Mutating a minibinder against a LuxR family protein from Enhygromyxa salina

A leucine on one of the target's helices sits where both helices of this binder come together, in a hydrophobic patch bordered by arginines. The target is a bacterial regulatory protein of the LuxR family from Enhygromyxa salina, possibly just one domain of it, and the binder is a 92-residue minibinder. All structures and binding outcomes here are computed predictions, not measurements.

Target sequence: MRTGELIKRLVDSLERAFRLGEYELQVVHHVLFGRSCGAIAWRLGIRETTVHKHLHRLFAKTRCDSRRELYDLALRLAARDEIVGSFGRTAAA

Starting binder: GWTREELRFRIAVTRALIRQFRILRTKFARNMAVLAAKLERIAQHEHSPAGAARFKDYSDEYEANAILHEILTRHIRRNTRRLRRLRRALAA

At the start, binder helix 1 lies against the target's Leu6, Leu75, Ala79 and Ile83. Helix 2 also covers target Leu75, along with Tyr71 and Phe33, and makes polar contacts with the target's Thr3, Arg43, Arg68 and Asp72. Each round makes one mutation in the current lead, meaning the best design so far.

Round 1 is A16L, in helix 1, and our model suggests that it hinders recognition of the target. The binder's Ala16 rests against target Ile83. Leucine keeps that contact and reaches target Phe87 too, but over on helix 2, binder Ile71 loses target Tyr71. The extra bulk may shift how the binder sits, so the alanine stays.

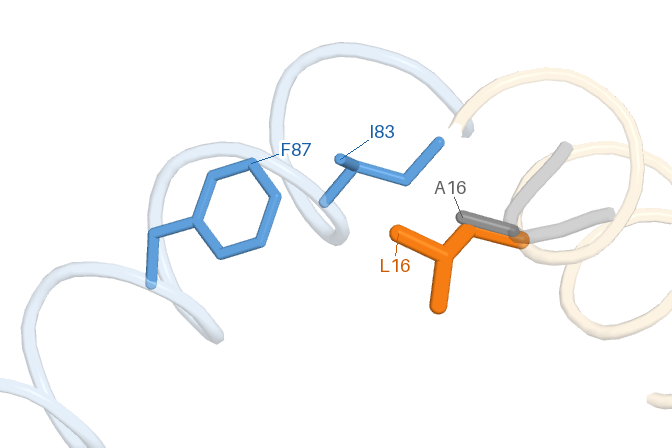
A16L beside target Ile83 and Phe87, with the old side chain in gray, the new one in orange and target residues in blue. Here and below, any dashes link polar atoms that lie close in one sampled model; the text counts only contacts that most of the models share.

Bearing the F28Y mutation in round 2, the binder is predicted to bind less strongly. Its Phe28, in helix 1, touches both Leu6 and Leu75 of the target. Tyrosine keeps only Leu6, and binder Gln20 comes away from target Ala79. A hydroxyl is probably hard to accommodate between leucines, whose side chains offer it no hydrogen bond. The mutation is dropped.

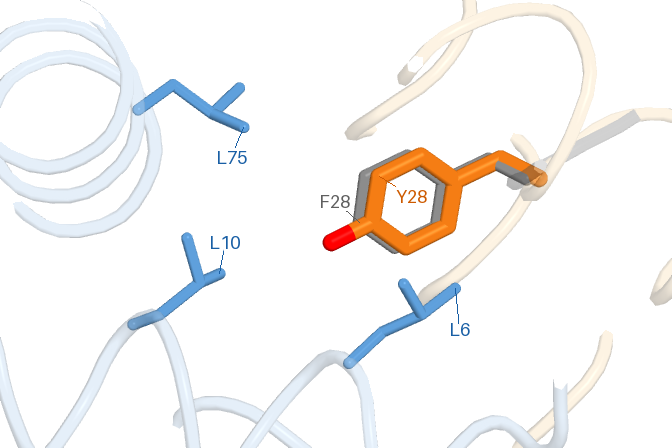
F28Y with target Leu6, Leu10 and Leu75.

In round 3, the V13Y variant is modelled to engage the target about as strongly as the current lead does. Val13 in binder helix 1 only grazes target Ile83, whereas tyrosine lies against it. Binder Phe21 also gains target Arg76, and binder Ala64 gains target Phe33. The added contacts bring no clear benefit, and valine stays.

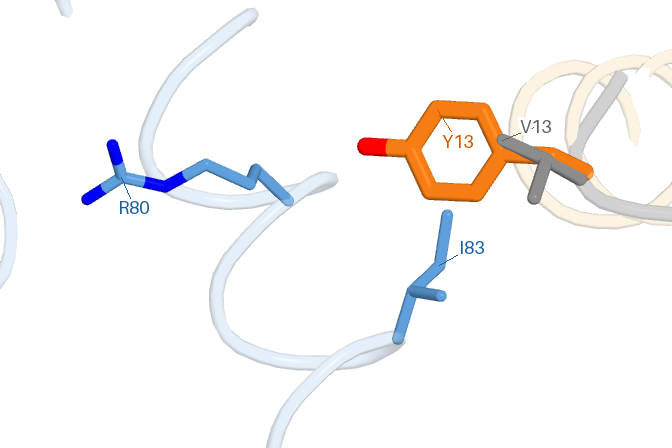
V13Y with target Arg80 and Ile83.

Carrying F21L in round 4, the predicted complex appears far less stable than the current lead. Either side chain at this helix 1 position touches target Ala79, so the differences lie elsewhere. Binder Gln20 loses target Ala79 and binder Phe28 loses target Leu75, although binder Leu68 picks up target Leu10. The flat aromatic ring may support the surrounding interface in a way that a branched leucine cannot. Leucine is not kept.

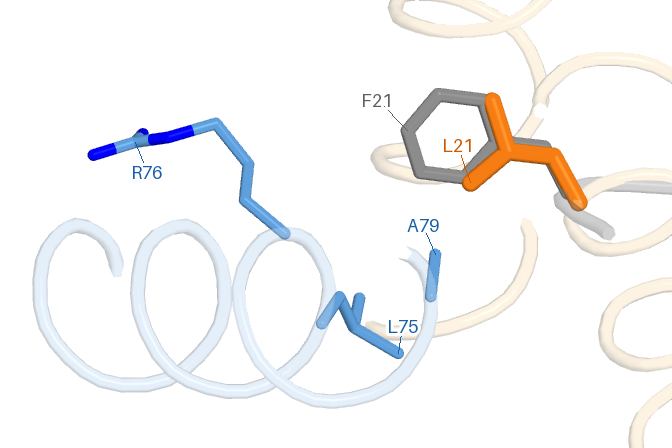
F21L with target Leu75, Arg76 and Ala79.

Relative to the current lead, F28L in round 5 makes the predicted interaction weaker. Like tyrosine, leucine holds on to target Leu6 but gives up target Leu75. The binder's Gln20, Lys27 and Ile71 also lose the target's Ala79, Leu6 and Tyr71, respectively. Taken together, the two replacements suggest that this position needs both the reach and the nonpolar edge of phenylalanine, which remains in place.

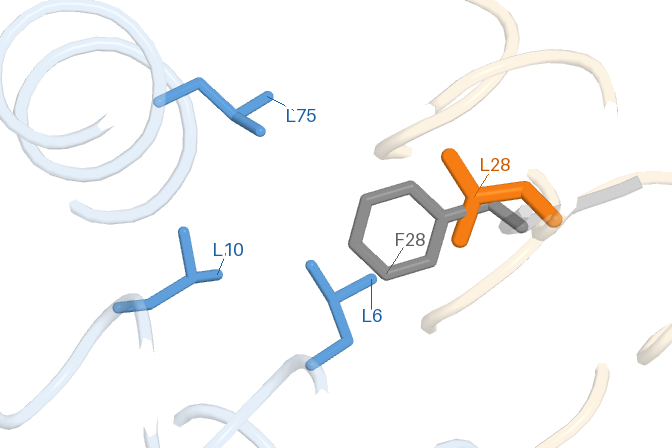
F28L with target Leu6, Leu10 and Leu75.

Introducing I67V in round 6 leaves the computed affinity about where it was. Ile67 in binder helix 2 leans on target Tyr71, and valine, one carbon smaller, does the same. That carbon seems dispensable, but removing it gains nothing, so the starting design is still the current lead.

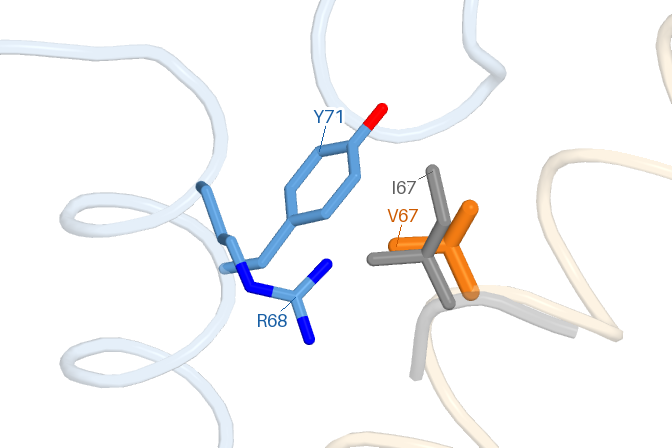
I67V with target Arg68 and Tyr71.

Round 7 is F21Y, which our model suggests enhances recognition of the target. Tyrosine sits on target Ala79 just as phenylalanine does, and more of helix 1 joins in: binder Val13 and Ala16 now meet target Phe87, and binder Leu17 meets target Ala79. Alongside the leucine result, this suggests that an aromatic ring here helps seat the helix. No hydrogen bond to the target appears for the hydroxyl, so its exact role is unclear. F21Y is carried forward in the new lead.

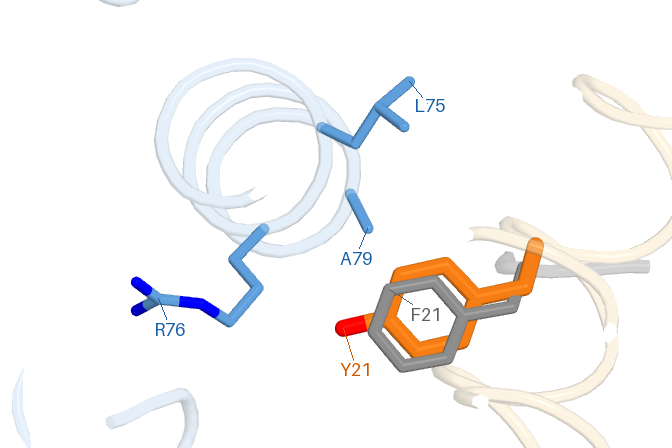
F21Y with target Leu75, Arg76 and Ala79.

With F9R in round 8, the binder is expected to bind with roughly unchanged strength. Its Phe9, early in helix 1, touches target Phe87 and Ala91. Arginine finds no lasting partner, and binder Val13 and Ala16 let go of target Phe87 as well. This end of the interface apparently contributes little, which cautions against crediting the previous gain to those Phe87 contacts alone. The current lead stands.

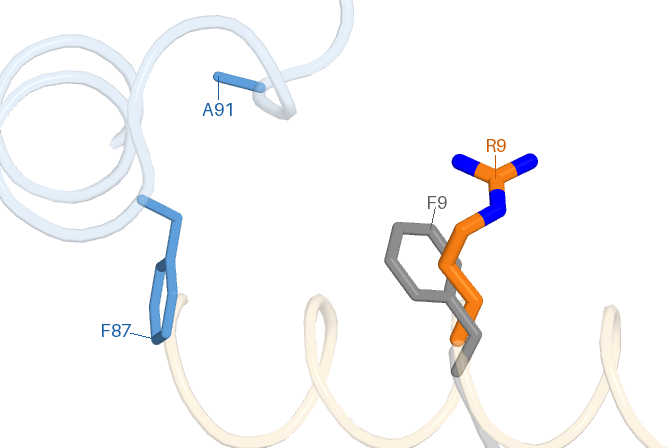
F9R with target Phe87 and Ala91.

The K38E variant of round 9 is predicted to engage the target about as strongly as the current lead. Lys38 in binder helix 1 lies near target Arg2, putting two positive charges close together. Glutamate removes that pairing but forms no steady contact of its own. Any repulsion may be mild between such flexible side chains, and lysine stays.

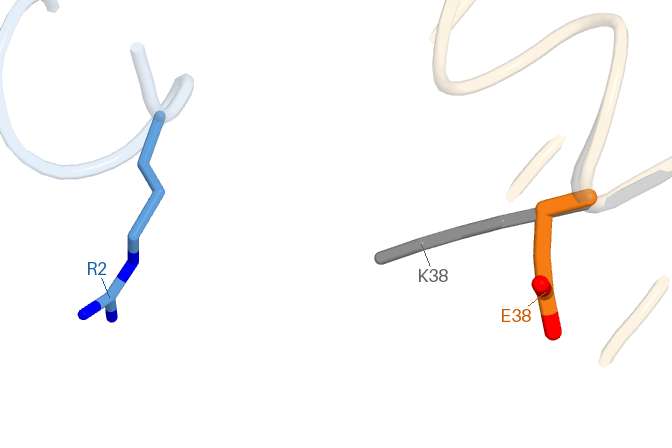
K38E with target Arg2.

Carrying Q20V in round 10, the modelled complex appears about as stable as the current lead. Gln20 in binder helix 1 lies across the target's Ala79, Glu82 and Ile83. The shorter valine retains Ala79 and Glu82 but misses Ile83. Neither the amide nor the extra reach seems essential, and the mutation is not adopted.

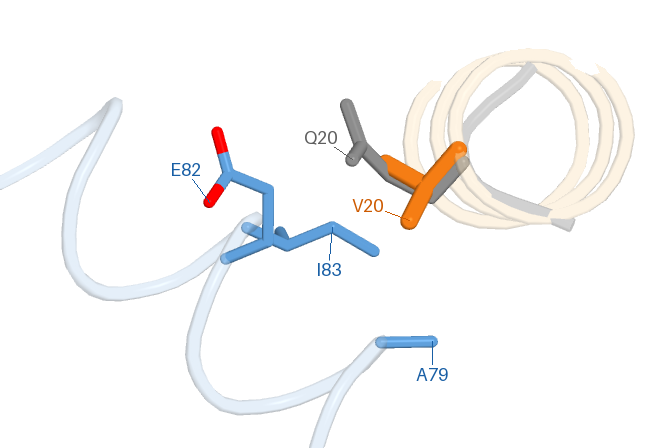
Q20V with target Ala79, Glu82 and Ile83.

Compared with the current lead, H75Y in round 11 makes the computed interaction weaker. His75 in binder helix 2 hydrogen bonds to target Asp72 and rests against target Arg76. Tyrosine touches and hydrogen bonds to both, while binder Asn31 loses contact with target Arg2. The richer local contacts do not explain the decline, though the longer side chain may carry a cost in overall fit. Histidine stays.

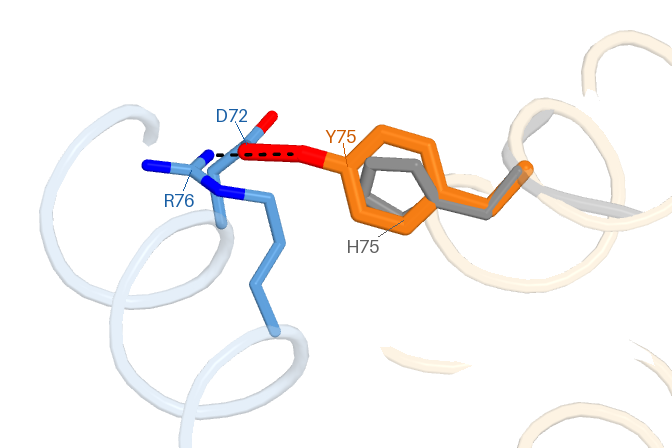
H75Y with target Asp72 and Arg76.

Introducing A12V in round 12 keeps the predicted affinity about the same. Ala12 in binder helix 1 touches target Phe87, but valine, despite being larger, makes no consistent contact. Binder Val13 and Ala16 also lose target Phe87, and binder Leu17 loses target Arg80. Again the contacts around Phe87 seem cheap to give up. The current lead is unchanged.

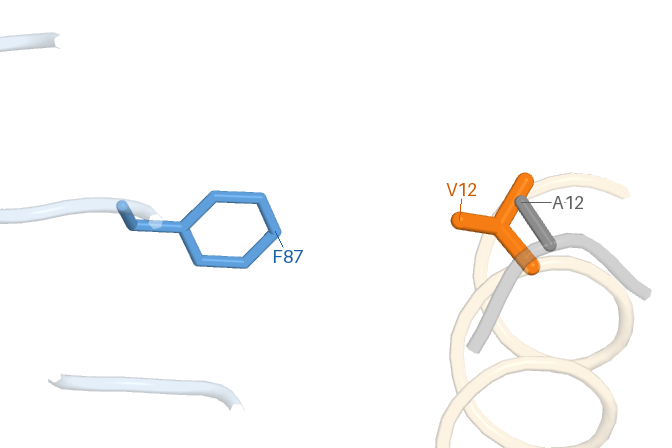
A12V with target Phe87.

Round 13 is A64M, and our model suggests that it has little effect on recognition of the target. Ala64 in binder helix 2 meets target Phe33, and methionine extends to target Thr3 as well. Meanwhile, binder Glu61 loses target Phe33 and binder Asn31 loses target Arg2. This looks like a trade of contacts with no net gain, and alanine stays.

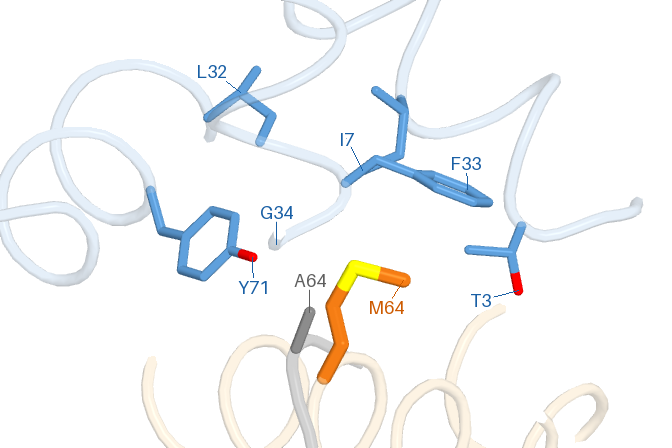
A64M with target Thr3, Ile7, Leu32, Phe33, Gly34 and Tyr71.

Bearing K27F in round 14, the binder is predicted to bind with much the same strength. Its Lys27, in helix 1, runs along target Met1 and Leu6, with its charge near target Arg9. Phenylalanine preserves both contacts and removes the charge. That sounds favorable, but the result suggests the nearby like charges cost little. The mutation is not kept.

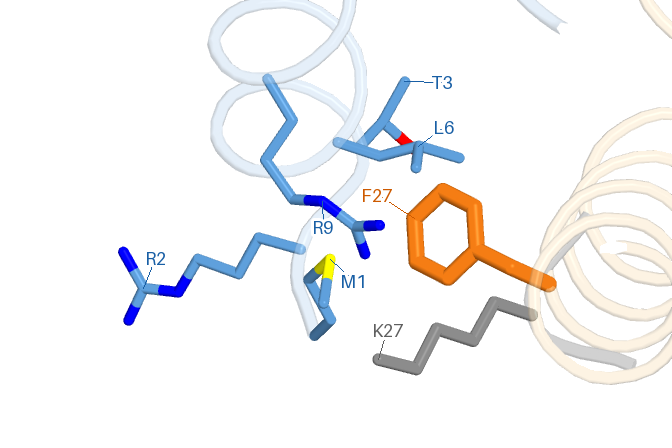
K27F with target Met1, Arg2, Thr3, Leu6 and Arg9.

In round 15, the E61Q variant is modelled to engage the target more strongly than the current lead does. Glu61 in binder helix 2 touches target Thr3 and Phe33 and hydrogen bonds to the threonine. Glutamine keeps only Phe33. Binder Asn65 also loses its hydrogen bond to target Thr3, and binder Asn31 shifts its packing from target Arg2 to Thr3. In return, binder Asp57 gains a salt bridge to target Arg35, and binder Ala64 reaches target Tyr71. A neutral amide of similar size may let this region settle into an arrangement worth more than the lost hydrogen bonds. E61Q joins F21Y in the current lead.

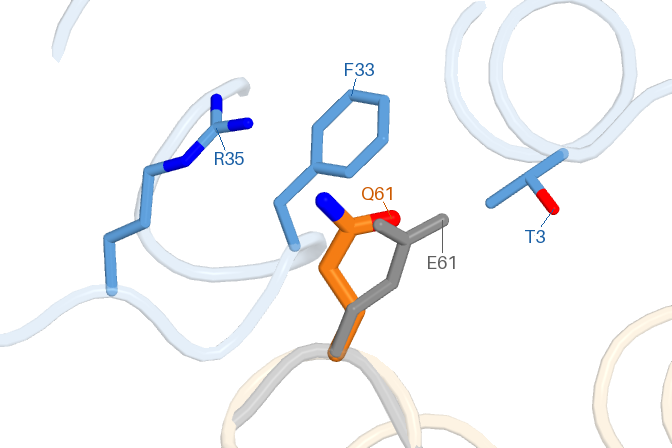
E61Q with target Thr3, Phe33 and Arg35.

Carrying L17T in round 16, the predicted complex appears about as stable as this new lead. Leu17 in binder helix 1 spans the target's Ala79, Arg80 and Ile83. The smaller, more polar threonine just brushes Ile83, and binder Phe9 loses target Ala91. The contacts do not explain why so much lost packing is tolerated. Leucine stays.

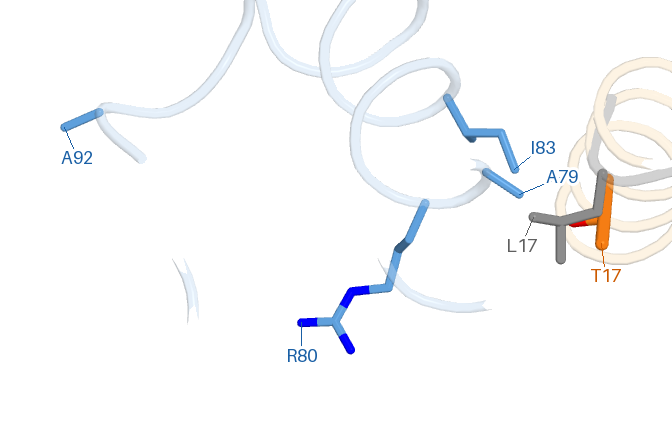
L17T with target Ala79, Arg80, Ile83 and Ala92.

Relative to the current lead, A16G in round 17 makes the computed interaction neither clearly stronger nor weaker. Binder Ala16 now touches target Ile83 and Phe87, whereas glycine only skims Ile83, and binder Phe9 again loses target Ala91. Given the earlier leucine result, this position seems to tolerate losing bulk better than gaining it. Alanine is retained.

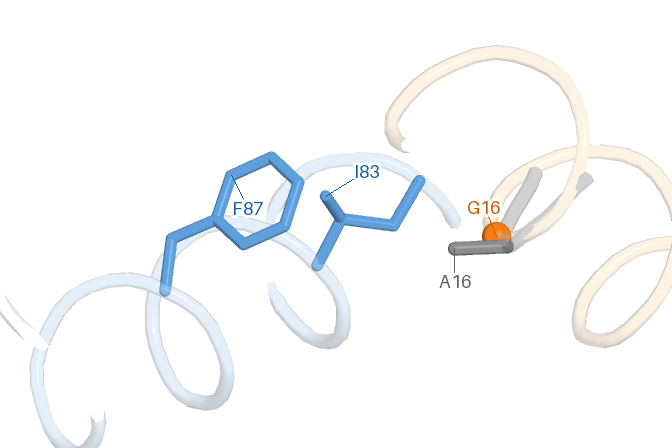
A16G with target Ile83 and Phe87.

Introducing K27Y in round 18 leaves the expected affinity essentially unchanged. Tyrosine covers target Met1 and Leu6, as the binder's lysine does, without placing a positive charge near target Arg9. As with phenylalanine, a ring seems to serve no better here than the hydrocarbon stem of lysine, and the current lead stands.

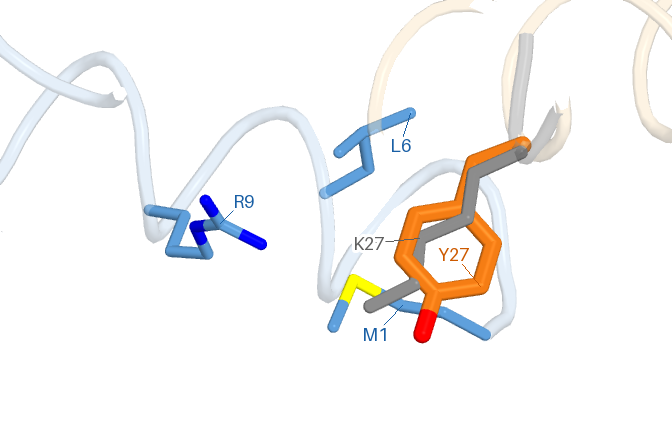
K27Y with target Met1, Leu6 and Arg9.

The best design overall carries F21Y and E61Q. It is predicted to bind far better than the starting binder, and its interface is modelled with confidence.

Final binder: GWTREELRFRIAVTRALIRQYRILRTKFARNMAVLAAKLERIAQHEHSPAGAARFKDYSDQYEANAILHEILTRHIRRNTRRLRRLRRALAA

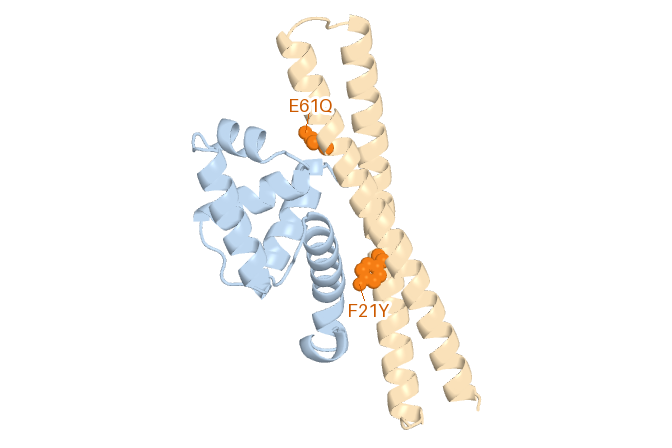
The whole final complex, with the target in pale blue, the binder in pale orange and the F21Y and E61Q side chains as orange spheres.

So what does this target want from a binder? The predictions favor a hydrophobic center over target Leu75, with aromatic side chains at binder positions 21 and 28. Position 28 does best as phenylalanine, bridging target Leu6 and Leu75, and position 21 does best as tyrosine, against target Ala79. The binder's Leu68, Ile71 and Leu72 complete the cover over that central leucine, although no mutation tests them.

Around this center, the predictions favor neutral glutamine over glutamate at binder position 61, histidine over tyrosine at 75, and a small residue at 16. The best design also has salt bridges from binder Asp57 to target Arg35 and Arg43, and from binder Glu70 to target Arg68, whose individual worth is untested. Binder positions 9, 12, 13, 17, 20, 27, 38, 64 and 67 accept the replacements tried, one at a time, without clear gain or loss.

The changes to avoid, by these predictions, are leucine at binder position 21 above all, then leucine or tyrosine at 28, leucine at 16 and tyrosine at 75. Those last two both add local contacts and still fare worse, so the favored side chain appears to be the one that suits the whole interface, even when another touches more of the target.